# Fitting a minibinder to an HPt domain, edit by edit

How do you cover a greasy patch of protein when charged groups sit right beside it? Hydrocarbon side chains gain from leaving water, while buried charges need new partners. That is the problem posed by this mostly helical site on an HPt domain-containing protein from Croceibacter atlanticus.

Target sequence: MYNLNDIKDIANGDQEFLRTLIKTFIVEVPPDANGLSEAVENGNAALAYQYAHKLKPNLKSFGLNLDFEIGVIENWSERKTEQENAAKASLAISSTIHKVIKSLREDYSL

The starting minibinder, 84 residues long: MIEELEELLSSPAVSRHTRRVLRKLLRKFRFLRKKASFPPPHFPPSGGPPDSNFYRAFEIFLNMAPLVIRFILREEERARRRRQ

In silico complex, binder last:
Amino acid sequence: MYNLNDIKDIANGDQEFLRTLIKTFIVEVPPDANGLSEAVENGNAALAYQYAHKLKPNLKSFGLNLDFEIGVIENWSERKTEQENAAKASLAISSTIHKVIKSLREDYSL
Amino acid sequence: MIEELEELLSSPAVSRHTRRVLRKLLRKFRFLRKKASFPPPHFPPSGGPPDSNFYRAFEIFLNMAPLVIRFILREEERARRRRQ
Repeated sequence: MYNLNDIKDIANGDQEFLRTLIKTFIVEVPPDANGLSEAVENGNAALAYQYAHKLKPNLKSFGLNLDFEIGVIENWSERKTEQENAAKASLAISSTIHKVIKSLREDYSL
Repeated sequence: MIEELEELLSSPAVSRHTRRVLRKLLRKFRFLRKKASFPPPHFPPSGGPPDSNFYRAFEIFLNMAPLVIRFILREEERARRRRQ
């Protein structure tokens, strides 16, 4: 689901800072996921690429295995895949992000 | 990034809580940058976990720090508006 080892290394035992990093993900990632979904729905491959590229490192930081789905979005902007495949990838990304946020809120009482 | 953190830390407008978070970001940035930029010269390059841990941590920190700054500043603004 998620893996916080990298985030915990950054926090280095500081529980207040760890919670700040987690809150940051919960609050700041969904707008970018919404922007990705809207760009895909509107057929805007360039904008979808920008959102996917922006999301990619933050998803990796939380141990989310979404590299394939991100790659599908990026390939769409290069005309190597179709919008239908980008839409499926975007939905999988958004669904995973929302599930992870729900788990983070429960696991850390946020 | 470092210029923004130093500018914000010199501002009297940020709260004590926000200032504490910004100082932690600046301190971690300096530490990780130093560790990531100083590989031992007599060791050959390897995919070994110890070296990748510092480069990986620095990369993750560089990606997260702008979001943390944006989050904490928005939280500060919301708190200020609630007091009005």

Every structure and binding outcome here is computed, and none is measured. Each design is made from, and compared with, the best one so far, called the parent sequence.

## 1. Phe61 to Ser

Phe61, on the binder's third helix, rests against target Ile10. What does Phe61 to Ser do to predicted affinity?

Result: It lowers it sharply, and the edit is dropped. No reliable bound arrangement emerges. Small, polar serine probably cannot replace the ring's hydrophobic packing.

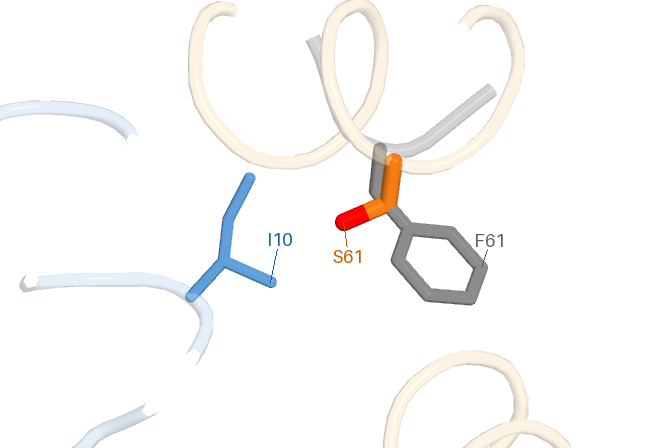
Phe61 to Ser beside target Ile10, with the old side chain gray, the new one orange and the target blue. These views use one predicted model apiece and draw its polar contacts as dashes; some don't hold up in repeat predictions, and the text doesn't count them.

## 2. Phe71 to Tyr

Binder Phe71, also on helix 3, lies across target Thr20, Lys23, Thr24, Val27 and Glu28. What is the modelled binding outcome of Phe71 to Tyr?

Result: No meaningful shift, so the parent sequence stays. Tyrosine covers the same residues, suggesting that the ring does the work and the hydroxyl adds little.

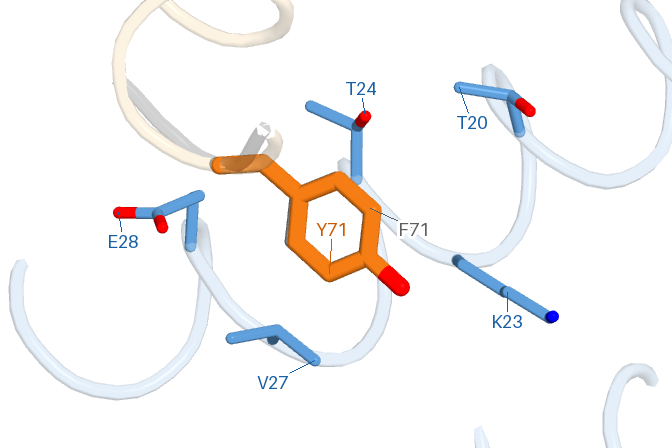
Phe71 to Tyr with target Thr20, Lys23, Thr24, Val27 and Glu28.

## 3. Lys28 to Arg

On the binder's second helix, Lys28 touches target Ile10 and hydrogen-bonds to its backbone. Would Lys28 to Arg be an upgrade for binding?

Result: Yes, a predicted upgrade, and Arg28 joins the parent sequence. It bonds to the backbone of both Asp9 and Ile10 on the target and leans on Ile10 and Asn12. Arginine's broad tip likely helps by reaching neighboring carbonyls at once.

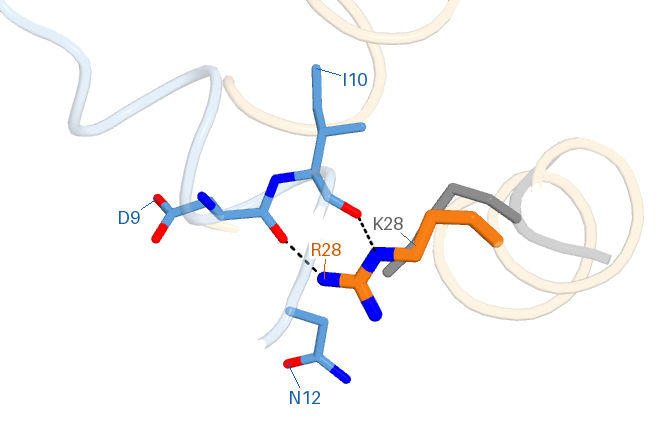
Lys28 to Arg with target Asp9, Ile10 and Asn12.

## 4. Met64 to Tyr

In the parent sequence, Met64 on helix 3 meets target Ile7, Ser61 and Phe62. What does Met64 to Tyr do to computed affinity?

Result: It raises it, and Tyr64 is carried forward. The ring nestles among target Ile7, Leu21, Thr24, Asn58 and Phe62, with hydrogen bonds to the backbone of Leu21 and Phe25. Binder Val68 gains target Leu21, while binder Ile60 loses target Ile10. A rigid ring plausibly fills this largely hydrophobic pocket better than flexible methionine.

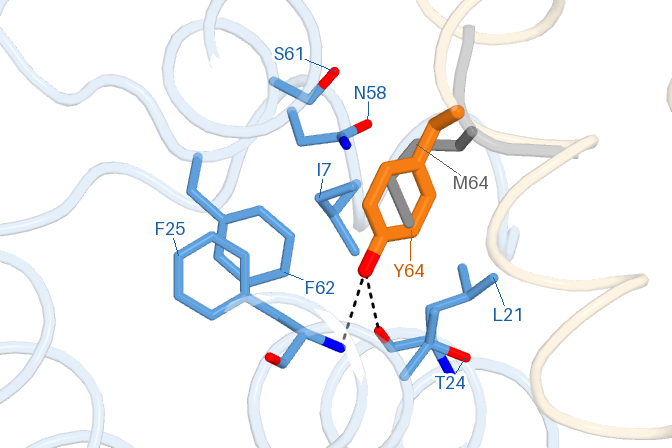
Met64 to Tyr with target Ile7, Leu21, Thr24, Phe25, Asn58, Ser61 and Phe62.

## 5. Arg74 to Phe

Farther along helix 3, binder Arg74 forms a salt bridge with target Glu28. What is the binding outcome of Arg74 to Phe?

Result: A large predicted reduction, so arginine stays. Phenylalanine finds no lasting partner on the target. The likely cost is a lost charge pair with no packing in return.

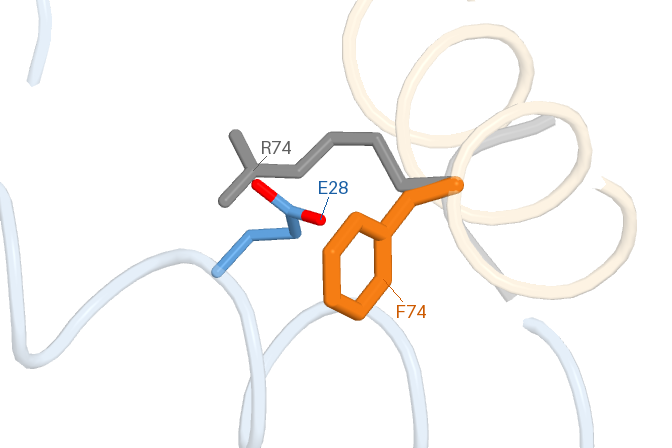
Arg74 to Phe with target Glu28.

## 6. Edits at 28, 63, 74 and 78

Binder Arg28 holds the target around Ile10, Asn63 touches target Pro57, Arg74 pairs with target Glu28, and Arg78 only grazes target Val27 and Glu28. Suppose we combine Arg28 to Val, Asn63 to Gly, Arg74 to Gly and Arg78 to Ser. Is that an upgrade?

Result: No, a steep predicted downgrade, and all four are discarded. The binder can no longer be placed with confidence. Lost polar contacts and helix-loosening glycines could both contribute, but no single edit can be blamed.

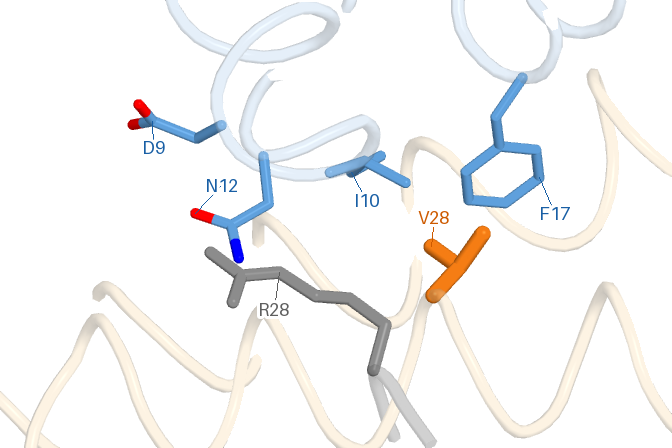
Arg28 to Val, overlaid on the parent's pose, with target Asp9, Ile10, Asn12 and Phe17.

## 7. Phe71 to Tyr, revisited

With Arg28 and Tyr64 in the binder, its Phe71 still spans target Thr20, Lys23, Thr24, Val27 and Glu28. What does Phe71 to Tyr do now?

Result: Nothing meaningful; predicted affinity holds steady and the parent sequence stands. The ring keeps its neighbors, and the hydroxyl again seems merely tolerated.

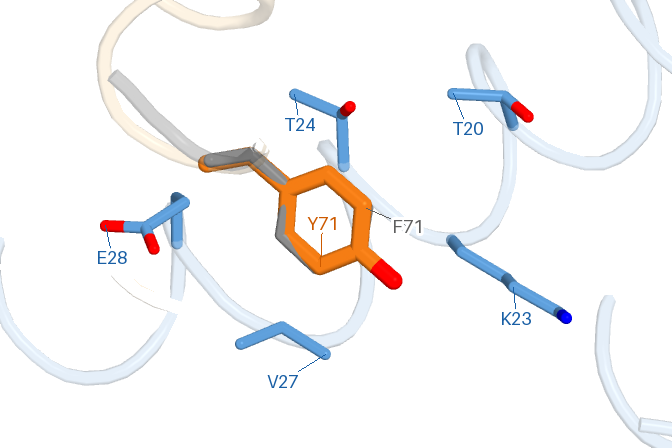
Phe71 to Tyr in the updated binder, with target Thr20, Lys23, Thr24, Val27 and Glu28.

## 8. Arg70 to Gln

Binder Arg70, on helix 3, pairs with target Glu28 but sits near the target's positive Lys54. What is the computed outcome of Arg70 to Gln?

Result: No real shift in binding, and the edit is set aside. Glutamine hydrogen-bonds to target Glu28. Giving up an attraction and a repulsion together may roughly cancel out.

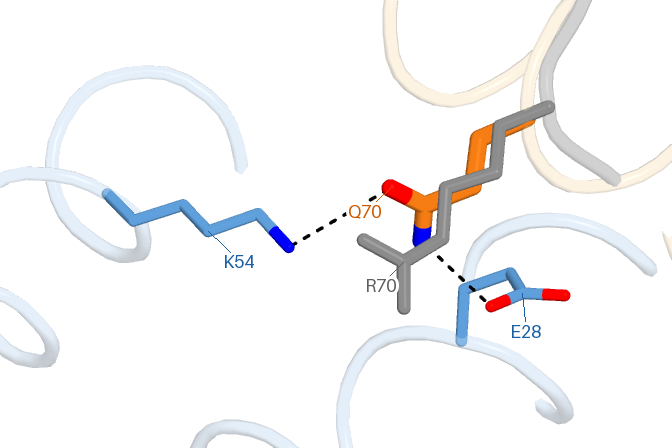
Arg70 to Gln with target Glu28 and Lys54.

## 9. Lys24 to Asn

Binder Lys24, on helix 2, lies against target Asp14 and Phe17 and forms salt bridges with Asp14 and Glu16. Would Lys24 to Asn be an upgrade?

Result: No, the prediction is more of a wash, and lysine stays. Asparagine hydrogen-bonds to target Asp14 and still touches Phe17. Binder Arg28 loses its bond to target Ile10, but binder His17 and Arg20 pick up target Glu16 and Asp14 respectively, which may compensate.

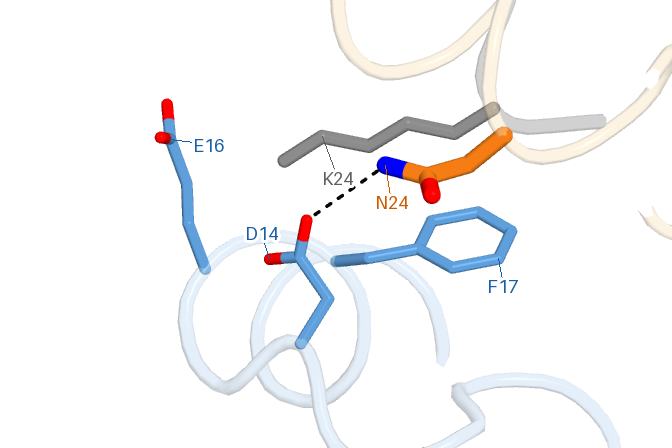
Lys24 to Asn with target Asp14, Glu16 and Phe17.

## 10. Leu25 to Tyr

Next door, binder Leu25 presses against target Phe17. What does Leu25 to Tyr do to modelled affinity?

Result: It lowers it greatly, so leucine remains. Tyrosine still touches target Phe17, and the contacts alone do not explain the drop. Its bulk or polarity may fit poorly here.

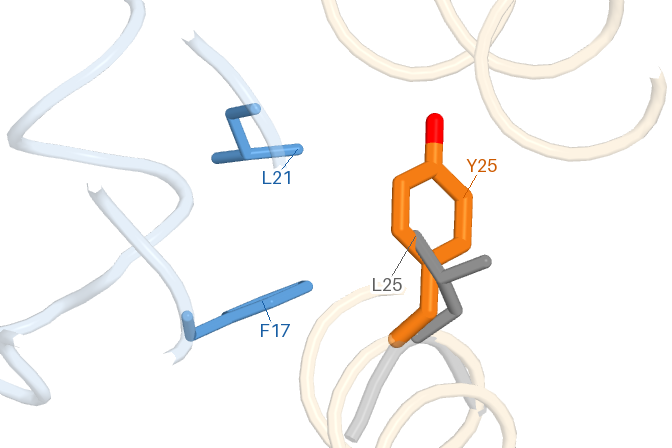
Leu25 to Tyr with target Phe17 and Leu21.

## 11. Leu67 to Ser

Binder Leu67, on helix 3, sits among target Thr24, Glu28 and Asn58. What is the binding outcome of Leu67 to Ser?

Result: A predicted reduction, and the edit is dropped. Serine hydrogen-bonds to target Asn58, but leucine's packing disappears and binder Asn63 loses target Pro57. Even polar neighbors offer carbon surface, and covering it appears to be worth more than the new bond.

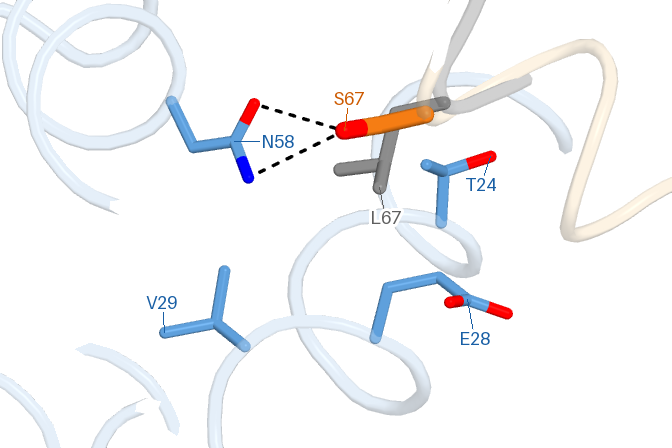
Leu67 to Ser with target Thr24, Glu28, Val29 and Asn58.

## 12. Lys24 to Arg

Binder Lys24 bridges target Asp14 and Glu16 while resting on Phe17. Suppose we make the edit Lys24 to Arg. Is that an upgrade?

Result: No, a computed downgrade, so the parent sequence is unchanged. Arginine keeps only target Glu16, which binder Arg20 loses, although binder Arg28 and Ile60 gain target Phe17 and Ile10 respectively. Lysine and asparagine both reach target Asp14 and Phe17, so that fit may matter more than charge.

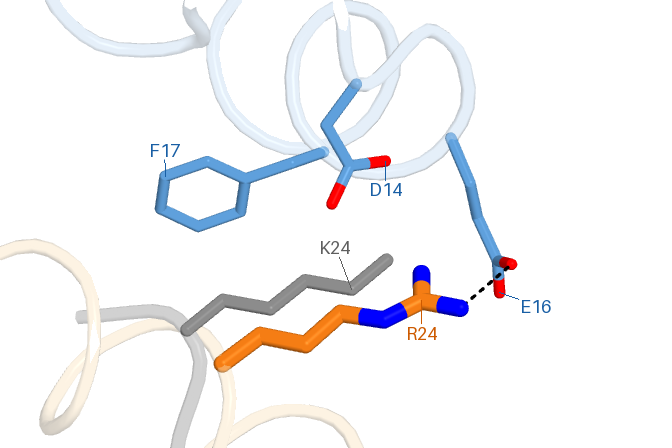
Lys24 to Arg with target Asp14, Glu16 and Phe17.

## 13. Arg28 to Tyr

Binder Arg28 bonds to the target backbone at Asp9 and Ile10 and touches Ile10 and Asn12. What does Arg28 to Tyr do to expected affinity?

Result: It lowers it steeply, and arginine is kept. Of those contacts, tyrosine retains only the Ile10 backbone bond. Binder Lys24 loses its bridge to target Glu16, while binder His17 and Arg20 gain target Glu16 and Asp14 respectively. A lone hydroxyl probably cannot match arginine's spread of donors.

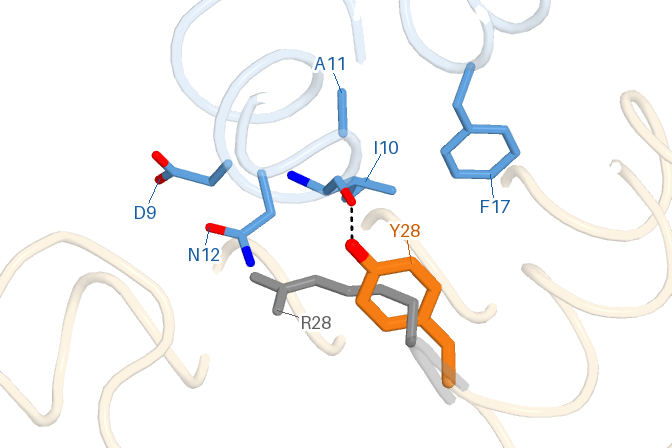
Arg28 to Tyr with target Asp9, Ile10, Ala11, Asn12 and Phe17.

## 14. Edits at 51, 60, 64 and 71

The binder's loop residue Asp51 has no steady target partner, its Ile60 touches target Asp6 and Ser61, its Tyr64 fills the pocket, and its Phe71 lies over target Thr24 and neighbors. What comes of combining Asp51 to Gly, Ile60 to Val, Tyr64 to Phe and Phe71 to Tyr?

Result: No meaningful shift in predicted binding, so none is adopted. In the binder, Gly51 stays unengaged, and Val60 and Tyr71 keep the old contacts. Phe64 loses the backbone bonds but retains the packing and adds target Ser61. This hints that the ring matters most at 64, though the other edits could mask a cost.

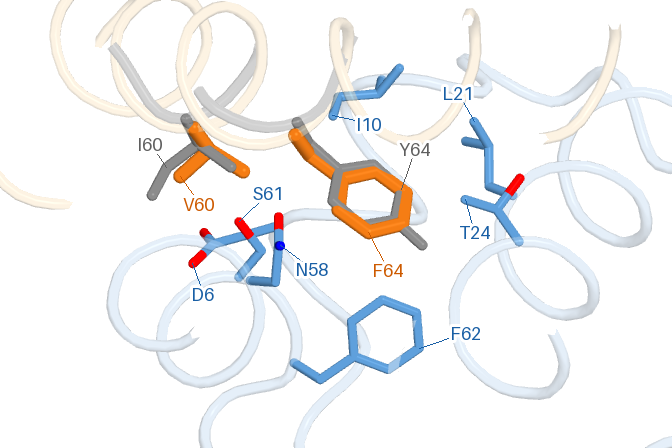
Tyr64 to Phe and Ile60 to Val with target Asp6, Ile10, Leu21, Thr24, Asn58, Ser61 and Phe62.

## 15. Edits at 32, 34, 70 and 71

Binder Leu32 and Lys34, on helix 2, make no lasting target contact, while binder Arg70 and Phe71 both meet target Glu28. Would Leu32 to Phe, Lys34 to Arg, Arg70 to Gln and Phe71 to Tyr together be an upgrade?

Result: Yes, a modelled upgrade, and all four enter the parent sequence. Gln70 hydrogen-bonds to target Glu28 without repelling Lys54, Tyr71 keeps the ring's contacts, and Phe32 and Arg34 remain unengaged. The edits at 70 and 71 are each neutral alone, so the gain may come from their combination or from effects within the binder. The contacts do not settle it.

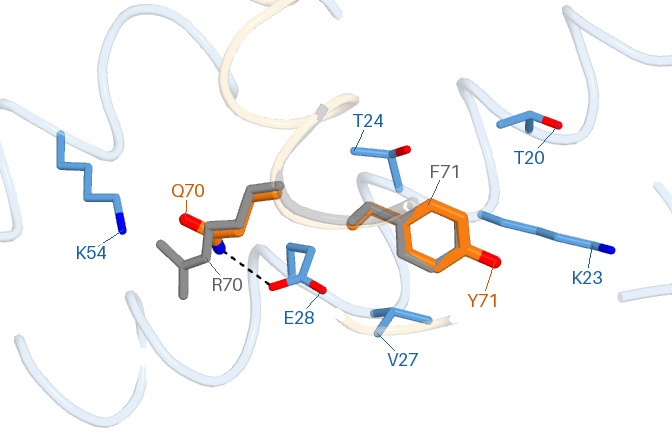
Phe71 to Tyr and Arg70 to Gln with target Thr20, Lys23, Thr24, Val27, Glu28 and Lys54.

## 16. Ile60 to Val

Binder Ile60, on helix 3, leans on target Asp6 and Ser61. What does Ile60 to Val do to affinity?

Result: Predicted affinity holds steady, and isoleucine stays. Valine reaches the same residues, so the extra carbon seems dispensable.

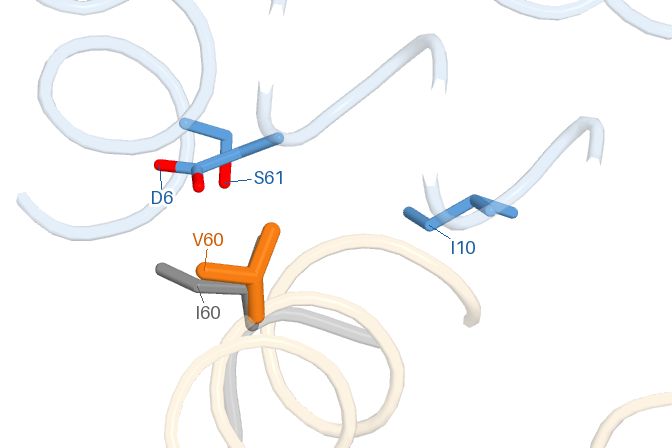
Ile60 to Val with target Asp6, Ile10 and Ser61.

## What this target wants

The best design overall is design 15, carrying Lys28 to Arg, Leu32 to Phe, Lys34 to Arg, Met64 to Tyr, Arg70 to Gln and Phe71 to Tyr. Its interface is confidently modelled, and its predicted binding is far better than the starting design's.

Final sequence: MIEELEELLSSPAVSRHTRRVLRKLLRRFRFFRRKASFPPPHFPPSGGPPDSNFYRAFEIFLNYAPLVIQYILREEERARRRRQ

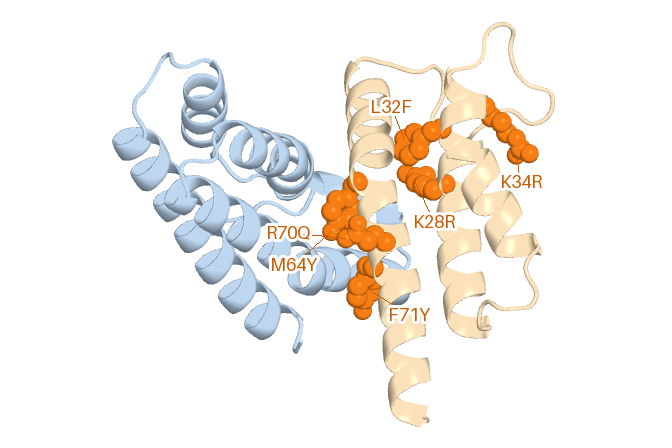
The final complex, with the target pale blue, the binder pale orange and the changed side chains as orange spheres.

The predictions favor a hydrophobic face on binder helix 3: Phe61 against target Ile10, an aromatic ring at 64 between target Leu21 and Phe62, leucine at 67, and either Phe or Tyr at 71. On helix 2, they favor Leu25 against target Phe17. They also favor arginine at binder position 28 for the target's Asp9 and Ile10 backbone, and at 74 for its Glu28.

Other binder positions look more forgiving: 60 accepts Ile or Val, 70 accepts Arg or Gln, and 24 accepts Lys or Asn. The predictions argue against serine at 61 or 67, tyrosine at 25 or 28, phenylalanine at 74 and arginine at 24. The same lysine to arginine edit is favored at 28 and disfavored at 24, so a side chain's shape needs as much attention as its charge.